Q: The target is a DNA-binding transcriptional regulator, XRE-family HTH domain, from Halarsenatibacter silvermanii.

Target sequence: MYYYYQKNRLDNLIKHRVERGLTQQDMADYLGMGRSTYQRKEYGENQFLLNESIILMLFFGEPFMDLFGDLFESFARMEVDKNS

Starting nanobody, numbered sequentially along the chain: QVQLVESGGGLVQAGGSLRLSCAVSGRLPPYNPMGWFRQAPGKEREFVATIAGPGGFTLYADSVKGRFTISRDTAKNMVFLQMNSLKIEDTALYYCAVRRAVRSLLFTGPDKYDYWGQGTQVTVSS

The predicted pose of the binder on its target:
């Protein structure tokens, strides 16, 4: 049984941004996008492009799952009938 | 306006070391990509090194990897290039550059950088 990914907000990304005292405007400026565009992506209303995700990994020095793991929470829970 | 001033160039014998500095004035966020490029007479400006983000991302040209180290002091708005084991081929005018935004994973193209210093000369003699 597979569930569609349900969690919209990237809480791990938000945590890393806030811990470093960075605003959504700061991140938007770094990525060359508008603040509202960044906010929608951070809140899961739109998706980051693959290259934007990699840029953020390089920016924070964090692995993909540490920033974007919220996207895959449902998939982690689907392993009940599989050998992991 | 953002201005960049390089220093630390000079004449040095092959095998020697130099440390370049780049002072940034004006308003610039502390984590924007900052890099070094160089240009020898009759050649195109080439990428040397870049540093970006609070996570400490660095990238080096293959020709300088293991010999050059980029670092930065965000409190002083400075970037540095430590150049060890210098070769005659490293002779060039060295430029500091800053990129306003990162819209792609291409850090090596001079066209990706928005502000440039006037350069500092490094001359390596035999």
């Amino acid at each position: 049984m597979y569930y569609y990914y349900q969690k919209n907000r990237l809480d791990n990304l938000i945590k890393h941004r806030v811990e470093r005292g960075l605003t959504q405007q700061d991140m938007a400026d770094y990525l060359g996008m508008g603040r509202s565009t960044y906010q929608r992506k951070e809140y899961g209303e739109n998706q980051f492009l693959l290259n934007e995700s990699i840029i953020l990994m390089l920016f924070f020095g964090e692995p993909f799952m540490d920033l974007f793991g919220d996207l895959f929470e449902s998939f982690a829970r689907m392993e009940v009938d599989k050998n992991s | 306006q953002v201005q960049l001033v390089e220093s630390g160039g000079g004449l040095v014998q092959a095998g020697g070391s130099l440390r370049l500095s780049c002072a940034v004035s004006g308003r610039l966020p502390p984590y924007n990509p900052m890099g070094w490029f160089r240009q020898a007479p009759g050649k195109e400006r080439e990428f040397v090194a870049t540093i970006a983000g609070p996570g400490g991302f660095t990238l080096y040209a293959d020709s300088v990897k293991g010999r050059f180290t980029i670092s930065r002091d965000t409190a002083k708005n400075m970037v540095f290039l430590q150049m060890n084991s210098l070769k005659i081929e490293d002779t060039a005018l060295y430029y500091c550059a800053v990129r306003r935004a990162v819209r792609s994973l291409l850090f090596t193209g001079p066209d990706k950088y928005d502000y440039w210093g006037q350069g500092t000369q490094v001359t390596v003699s035999s």

A: All structures and effects here are computed predictions, and none has been confirmed by experiment.

Q: What does N32I do in the binder's CDR1?

A: It is predicted to be advantageous and becomes the parent. Asparagine only grazes target Y30, whereas isoleucine rests against it, and nonpolar carbon probably suits that aromatic ring better. Nearby, binder P29 gains contact with target D29, and binder P30 with target L22 and D26.

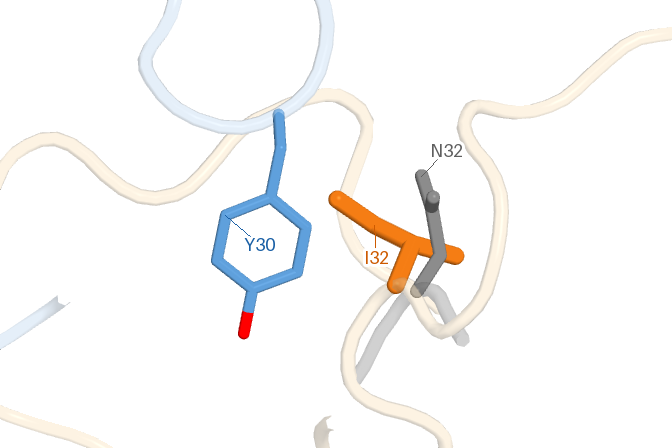
N32I beside target Y30, with the old side chain gray, the new one orange and the target blue. Each close-up shows one of several predicted models, with close polar atoms joined by dashes; some don't hold up in repeat predictions, and the text doesn't count them.

Q: What about P33R, next door?

A: This mutant underperforms badly in silico. Proline sits against target Y30, but arginine hardly reaches the ring, and binder I32 loses it too. Although binder P54 picks up target F60, a long, charged side chain seems a poor substitute for compact proline here.

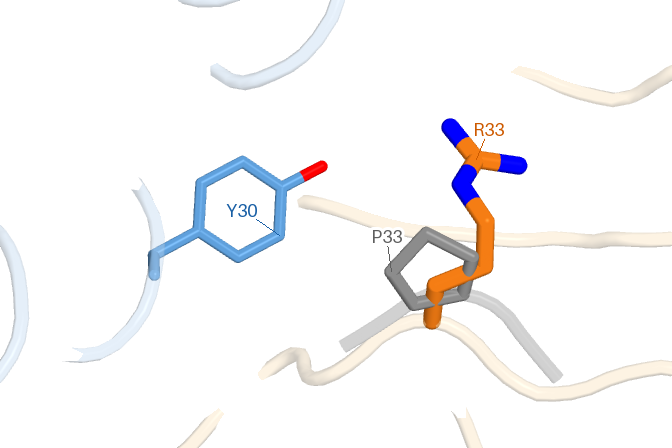
P33R with target Y30.

Q: And F107N in CDR3?

A: It is predicted to bind more weakly. Phenylalanine covers target L58, while the smaller, polar asparagine finds no lasting partner, so lost hydrophobic contact is a likely cause. CDR1 also rearranges, gaining backbone hydrogen bonds to target Y30 but releasing target D26, D29 and F59.

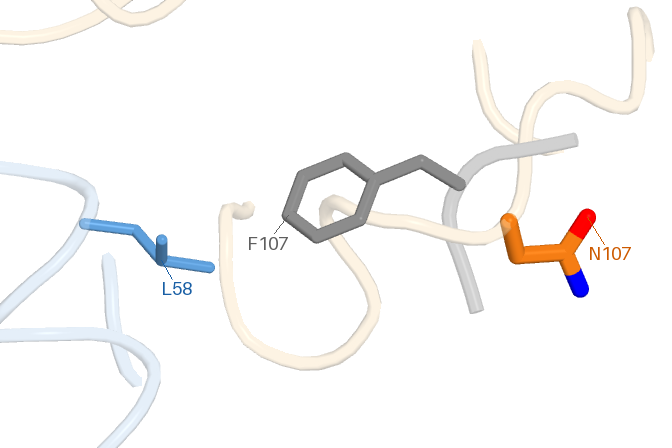
F107N with target L58.

Q: How does P29S fare?

A: It is predicted to be severely damaging. Proline lies against target D29 and Y30, and serine replaces that with a hydrogen bond to D29. Binder I32 also leaves target Y30, and binder F107 leaves target L58, suggesting that the rigid proline helps position more than itself.

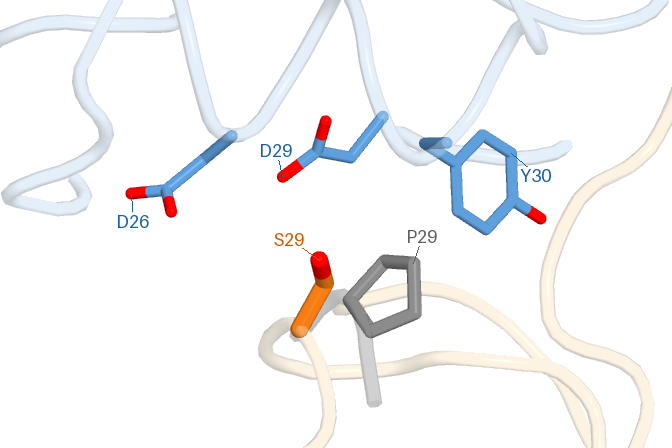
P29S with target D26, D29 and Y30.

Q: What happens with G55Q in CDR2?

A: It is predicted to be tolerated, with no clear gain, so the parent stays. Glycine makes a backbone hydrogen bond with target F59, whereas glutamine merely brushes target R20, F59, F60 and G61. Binder L105 gains target N51 while binder Y31 loses target L22, so the changes may offset each other.

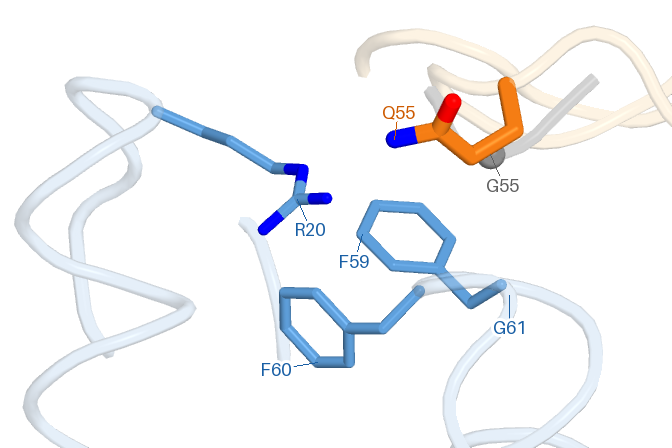
G55Q with target R20, F59, F60 and G61.

Q: What does L105R do in CDR3?

A: It is predicted to bind far more weakly. Leucine nestles against I54 and I55 on a target helix, but with arginine the complex cannot be modelled reliably. A charge is plausibly unwelcome on that hydrophobic patch, though there are no dependable new contacts to inspect.

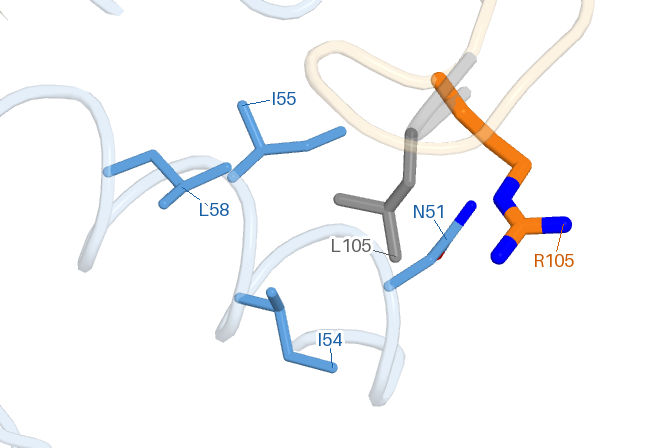
L105R laid onto the parent's pose, with target N51, I54, I55 and L58.

Q: And S104T, just before it?

A: It matches the parent in silico and is not kept. Serine skims target I55, and threonine skims target N51 and I55, while binder L105 gains contact with N51. The added methyl group apparently fits without contributing much.

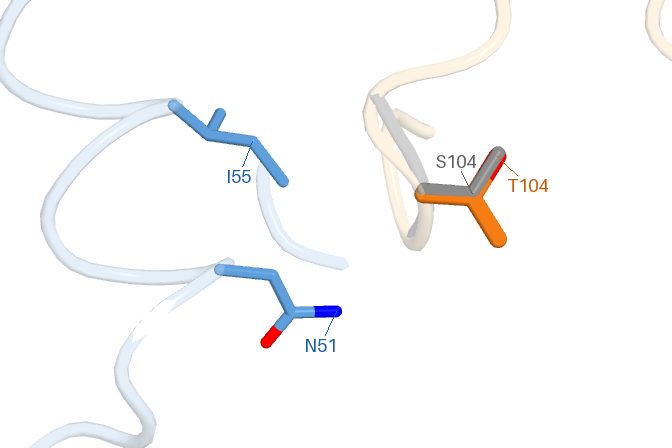
S104T with target N51 and I55.

Q: What about S104W at the same position?

A: That is predicted to be highly damaging. Tryptophan, like serine, makes only glancing contact with target I55, and binder R103 gains a hydrogen bond to the backbone of target G32. These contacts do not explain the drop, though the bulky ring may strain the loop.

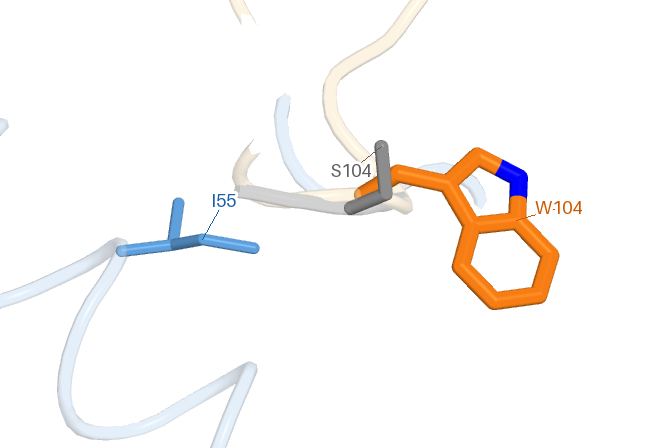
S104W with target I55.

Q: How does G55S compare?

A: It is predicted to be neutral and is not carried forward. Serine preserves glycine's backbone bond with target F59, adds hydrogen bonds to the backbone of target L58 and F59, and meets target F60. However, binder F107 loses target L58, which may cancel any benefit.

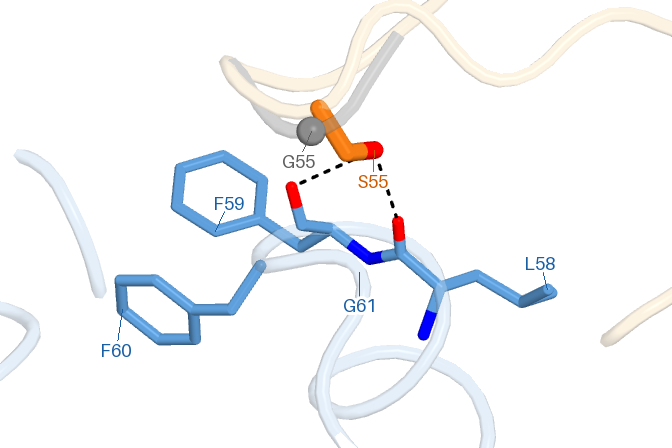
G55S with target L58, F59, F60 and G61.

Q: What does P30N do in CDR1?

A: It underperforms in silico. Proline leans on target L22 and D26, while asparagine holds on to nothing. Despite some new contacts elsewhere, binder P29 loses target D29, binder I32 loses target Y30, and binder G55 loses its bond with target F59. Without a partner at this position, the binder may seat differently.

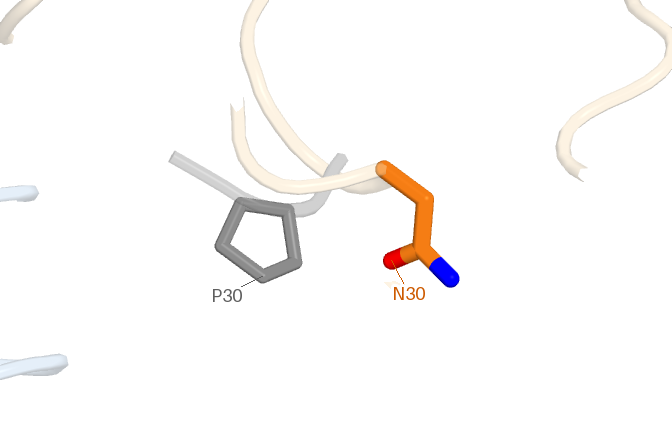
P30N, with the parent laid onto the mutant's pose and no target residue near enough to draw.

Q: And P54I in CDR2?

A: It is predicted to bind more tightly and becomes the parent. Isoleucine retains proline's contacts with target R20 and F59, reaches target F60 and adds a backbone hydrogen bond with F59. Greater hydrophobic reach and a backbone NH, which proline lacks, could both help. Binder R103 also gains a hydrogen bond to the backbone of target G32.

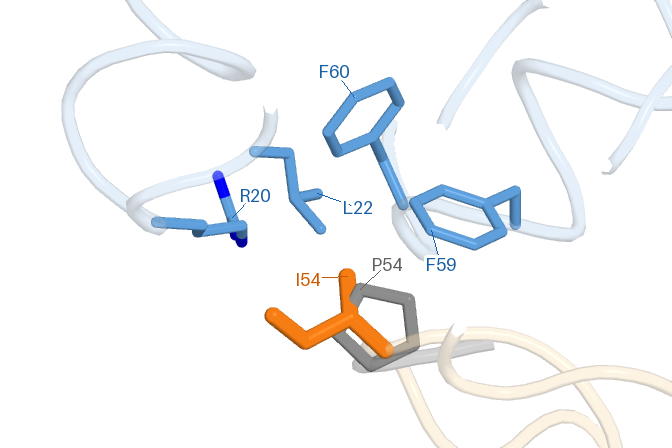
P54I with target R20, L22, F59 and F60.

Q: What if the binder takes Y31N and I54L together?

A: The pair is predicted to be damaging. Tyrosine lies against target F59, whereas asparagine only brushes target Y30 and F59. Leucine keeps isoleucine's backbone bond and its contacts with target R20 and F59, but misses F60. Both mutations reduce contact with the target's aromatic rings, so either could be responsible.

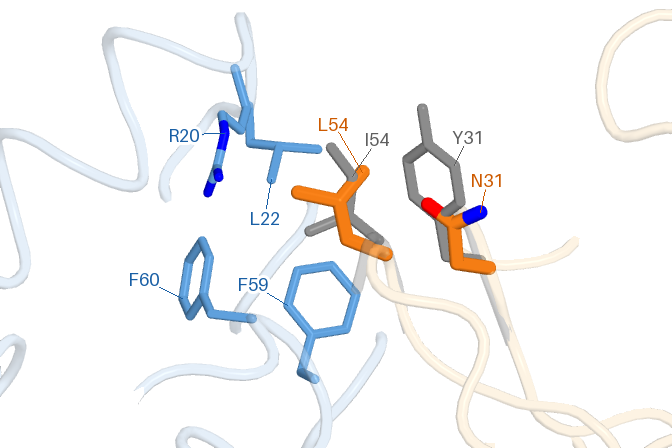
Y31N and I54L with target R20, L22, F59 and F60.

Q: How about P30R with R103T?

A: This mutant outperforms the parent in silico and replaces it. Where proline touches target L22 and D26, binder R30 forms a salt bridge with D26 and a hydrogen bond to the backbone of target G21. Binder T103 gives up arginine's bond to target G32 and only skims target L31, G32 and I55, while binder P29 loses target Y30. The salt bridge is an appealing explanation, but neither mutation is assessed alone.

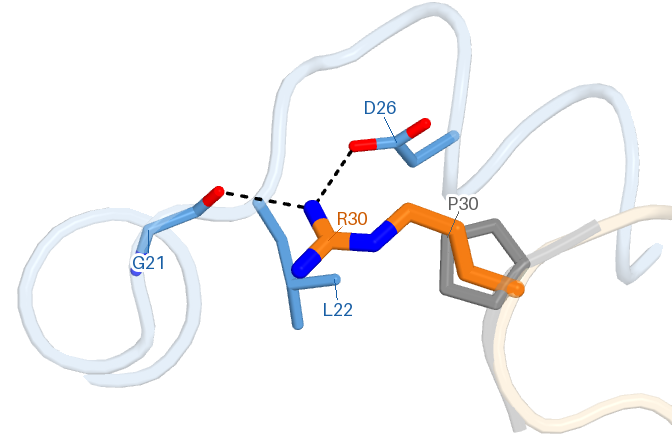
P30R with target G21, L22 and D26.

Q: What does Y31T do alone?

A: It is predicted to bind much more weakly. Tyrosine spans target L22 and F59, but threonine reaches only F59. Binder R30 also loses its bond to target G21 and its close fit against D26, and binder P29 loses target D29. The large ring probably supports the surrounding CDR1 contacts.

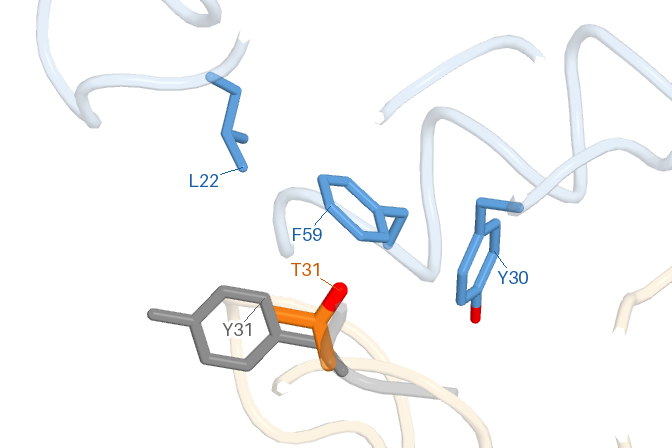
Y31T with target L22, Y30 and F59.

Q: And M34S combined with G55S?

A: The pair is predicted to be tolerated without improving on the parent, which stays. Binder position 34 has no persistent target contact as methionine or serine. Binder S55 again keeps glycine's bond, adds bonds to the backbone of target L58 and F59, and touches F60. Extra hydrogen bonds evidently need not improve a prediction.

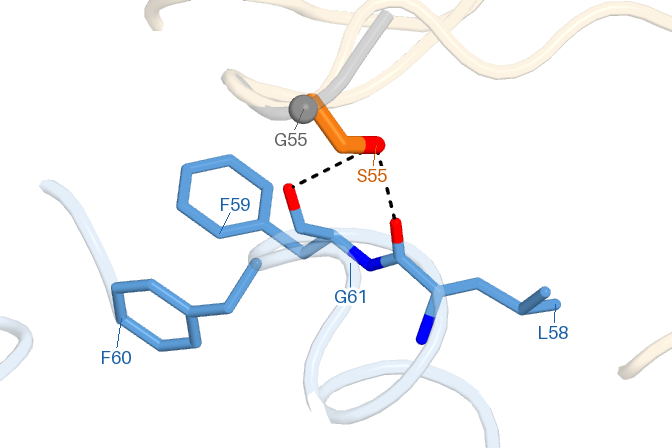
G55S with target L58, F59, F60 and G61.

Q: What happens with L105K?

A: It underperforms by a wide margin in silico. Leucine fits against target N51, I54 and I55, whereas the lysine mutant has no trustworthy placement. As with arginine, a flexible, charged side chain seems ill suited to this largely nonpolar site.

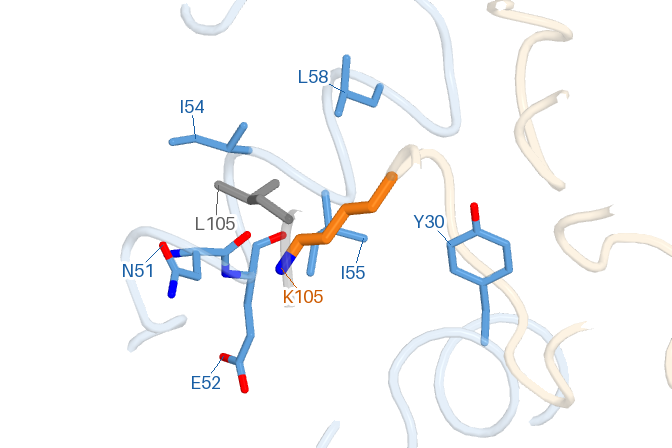
L105K laid onto the parent's pose, with target Y30, N51, E52, I54, I55 and L58.

Q: What about L105M?

A: It is predicted to be strongly damaging. Methionine keeps none of leucine's contacts with target N51, I54 and I55, and finds no stable replacement. Since methionine is hydrophobic, charge cannot be the whole story at this position, and leucine's branched shape probably matters too.

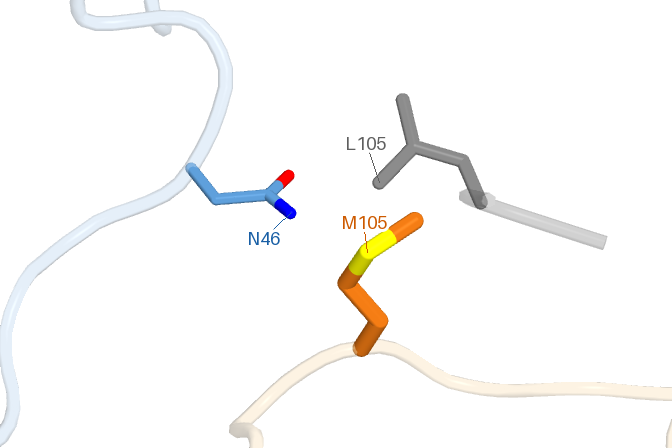
L105M with target N46, the parent laid onto the mutant's pose.

Q: And G109E, further along CDR3?

A: It is predicted to be neutral and is not kept. Neither glycine nor glutamate makes sustained contact with the target, which probably explains why the added charge matters so little.

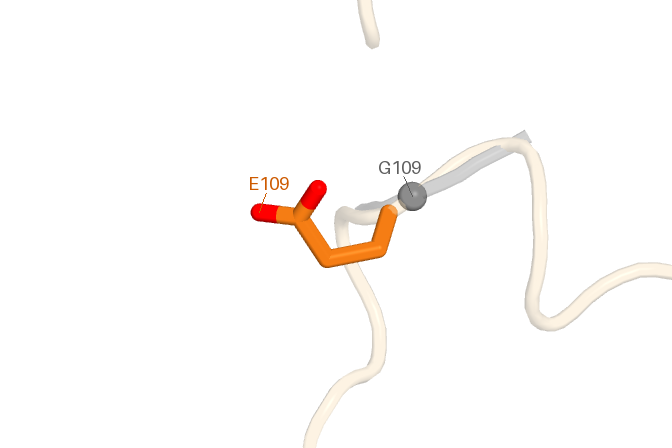
G109E, with no target residue near enough to draw.

Q: How does P33R fare with L105V?

A: This mutant is predicted to bind far more weakly. In the parent, P33 meets target Y30 and L105 meets target N51, I54 and I55, but the mutant yields no reliable arrangement. The shorter valine may not fill leucine's place, yet P33R alone is already very damaging in silico, so valine cannot be judged separately.

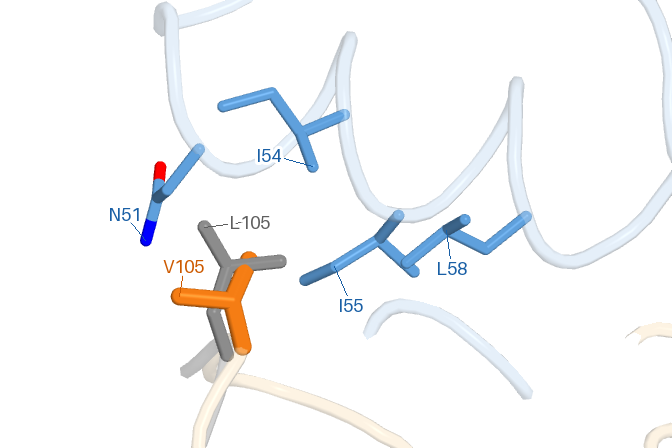
L105V with target N51, I54, I55 and L58.

Q: Which design comes out best overall?

A: The one carrying P30R, N32I, P54I and R103T. It far outperforms the starting nanobody in silico, and its interface is predicted with confidence.

Final sequence: QVQLVESGGGLVQAGGSLRLSCAVSGRLPRYIPMGWFRQAPGKEREFVATIAGIGGFTLYADSVKGRFTISRDTAKNMVFLQMNSLKIEDTALYYCAVRRAVTSLLFTGPDKYDYWGQGTQVTVSS

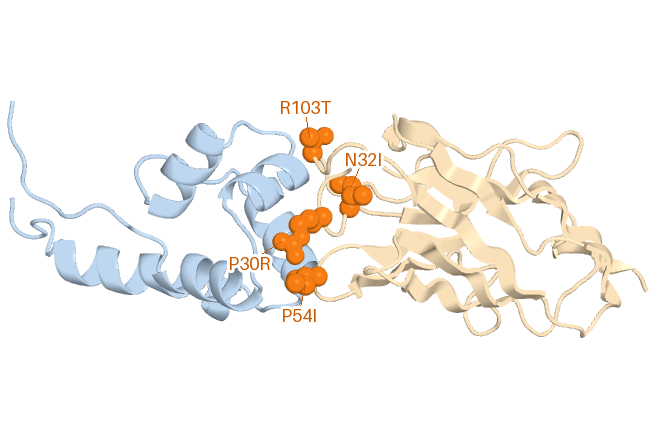
The final complex, with the target pale blue, the binder pale orange and side chains that differ from the start as orange spheres.

Q: What does this target want from a binder?

A: The predictions favor well-fitted nonpolar side chains on its helices. In CDR1, they favor I32 and compact P33 against target Y30, rigid P29 against target D29, and a large Y31 ring across target L22 and F59. Binder R30 supplies a positive charge for target D26, though its benefit is seen only together with T103.

In CDR2, they favor isoleucine at binder position 54, against target R20, F59 and F60, with a backbone bond to F59. In CDR3, they favor leucine at 105 against target N51, I54 and I55, and phenylalanine at 107 against target L58. Binder F57 also meets target L58, and binder V102 meets target Y30 and I55, but neither is varied.

Binder positions 34, 55 and 109 accept the substitutions tried, and 104 accepts a small side chain. The predictions disfavor arginine at 33, tryptophan at 104, charged residues or methionine at 105, and small polar replacements at 29, 30, 31 and 107.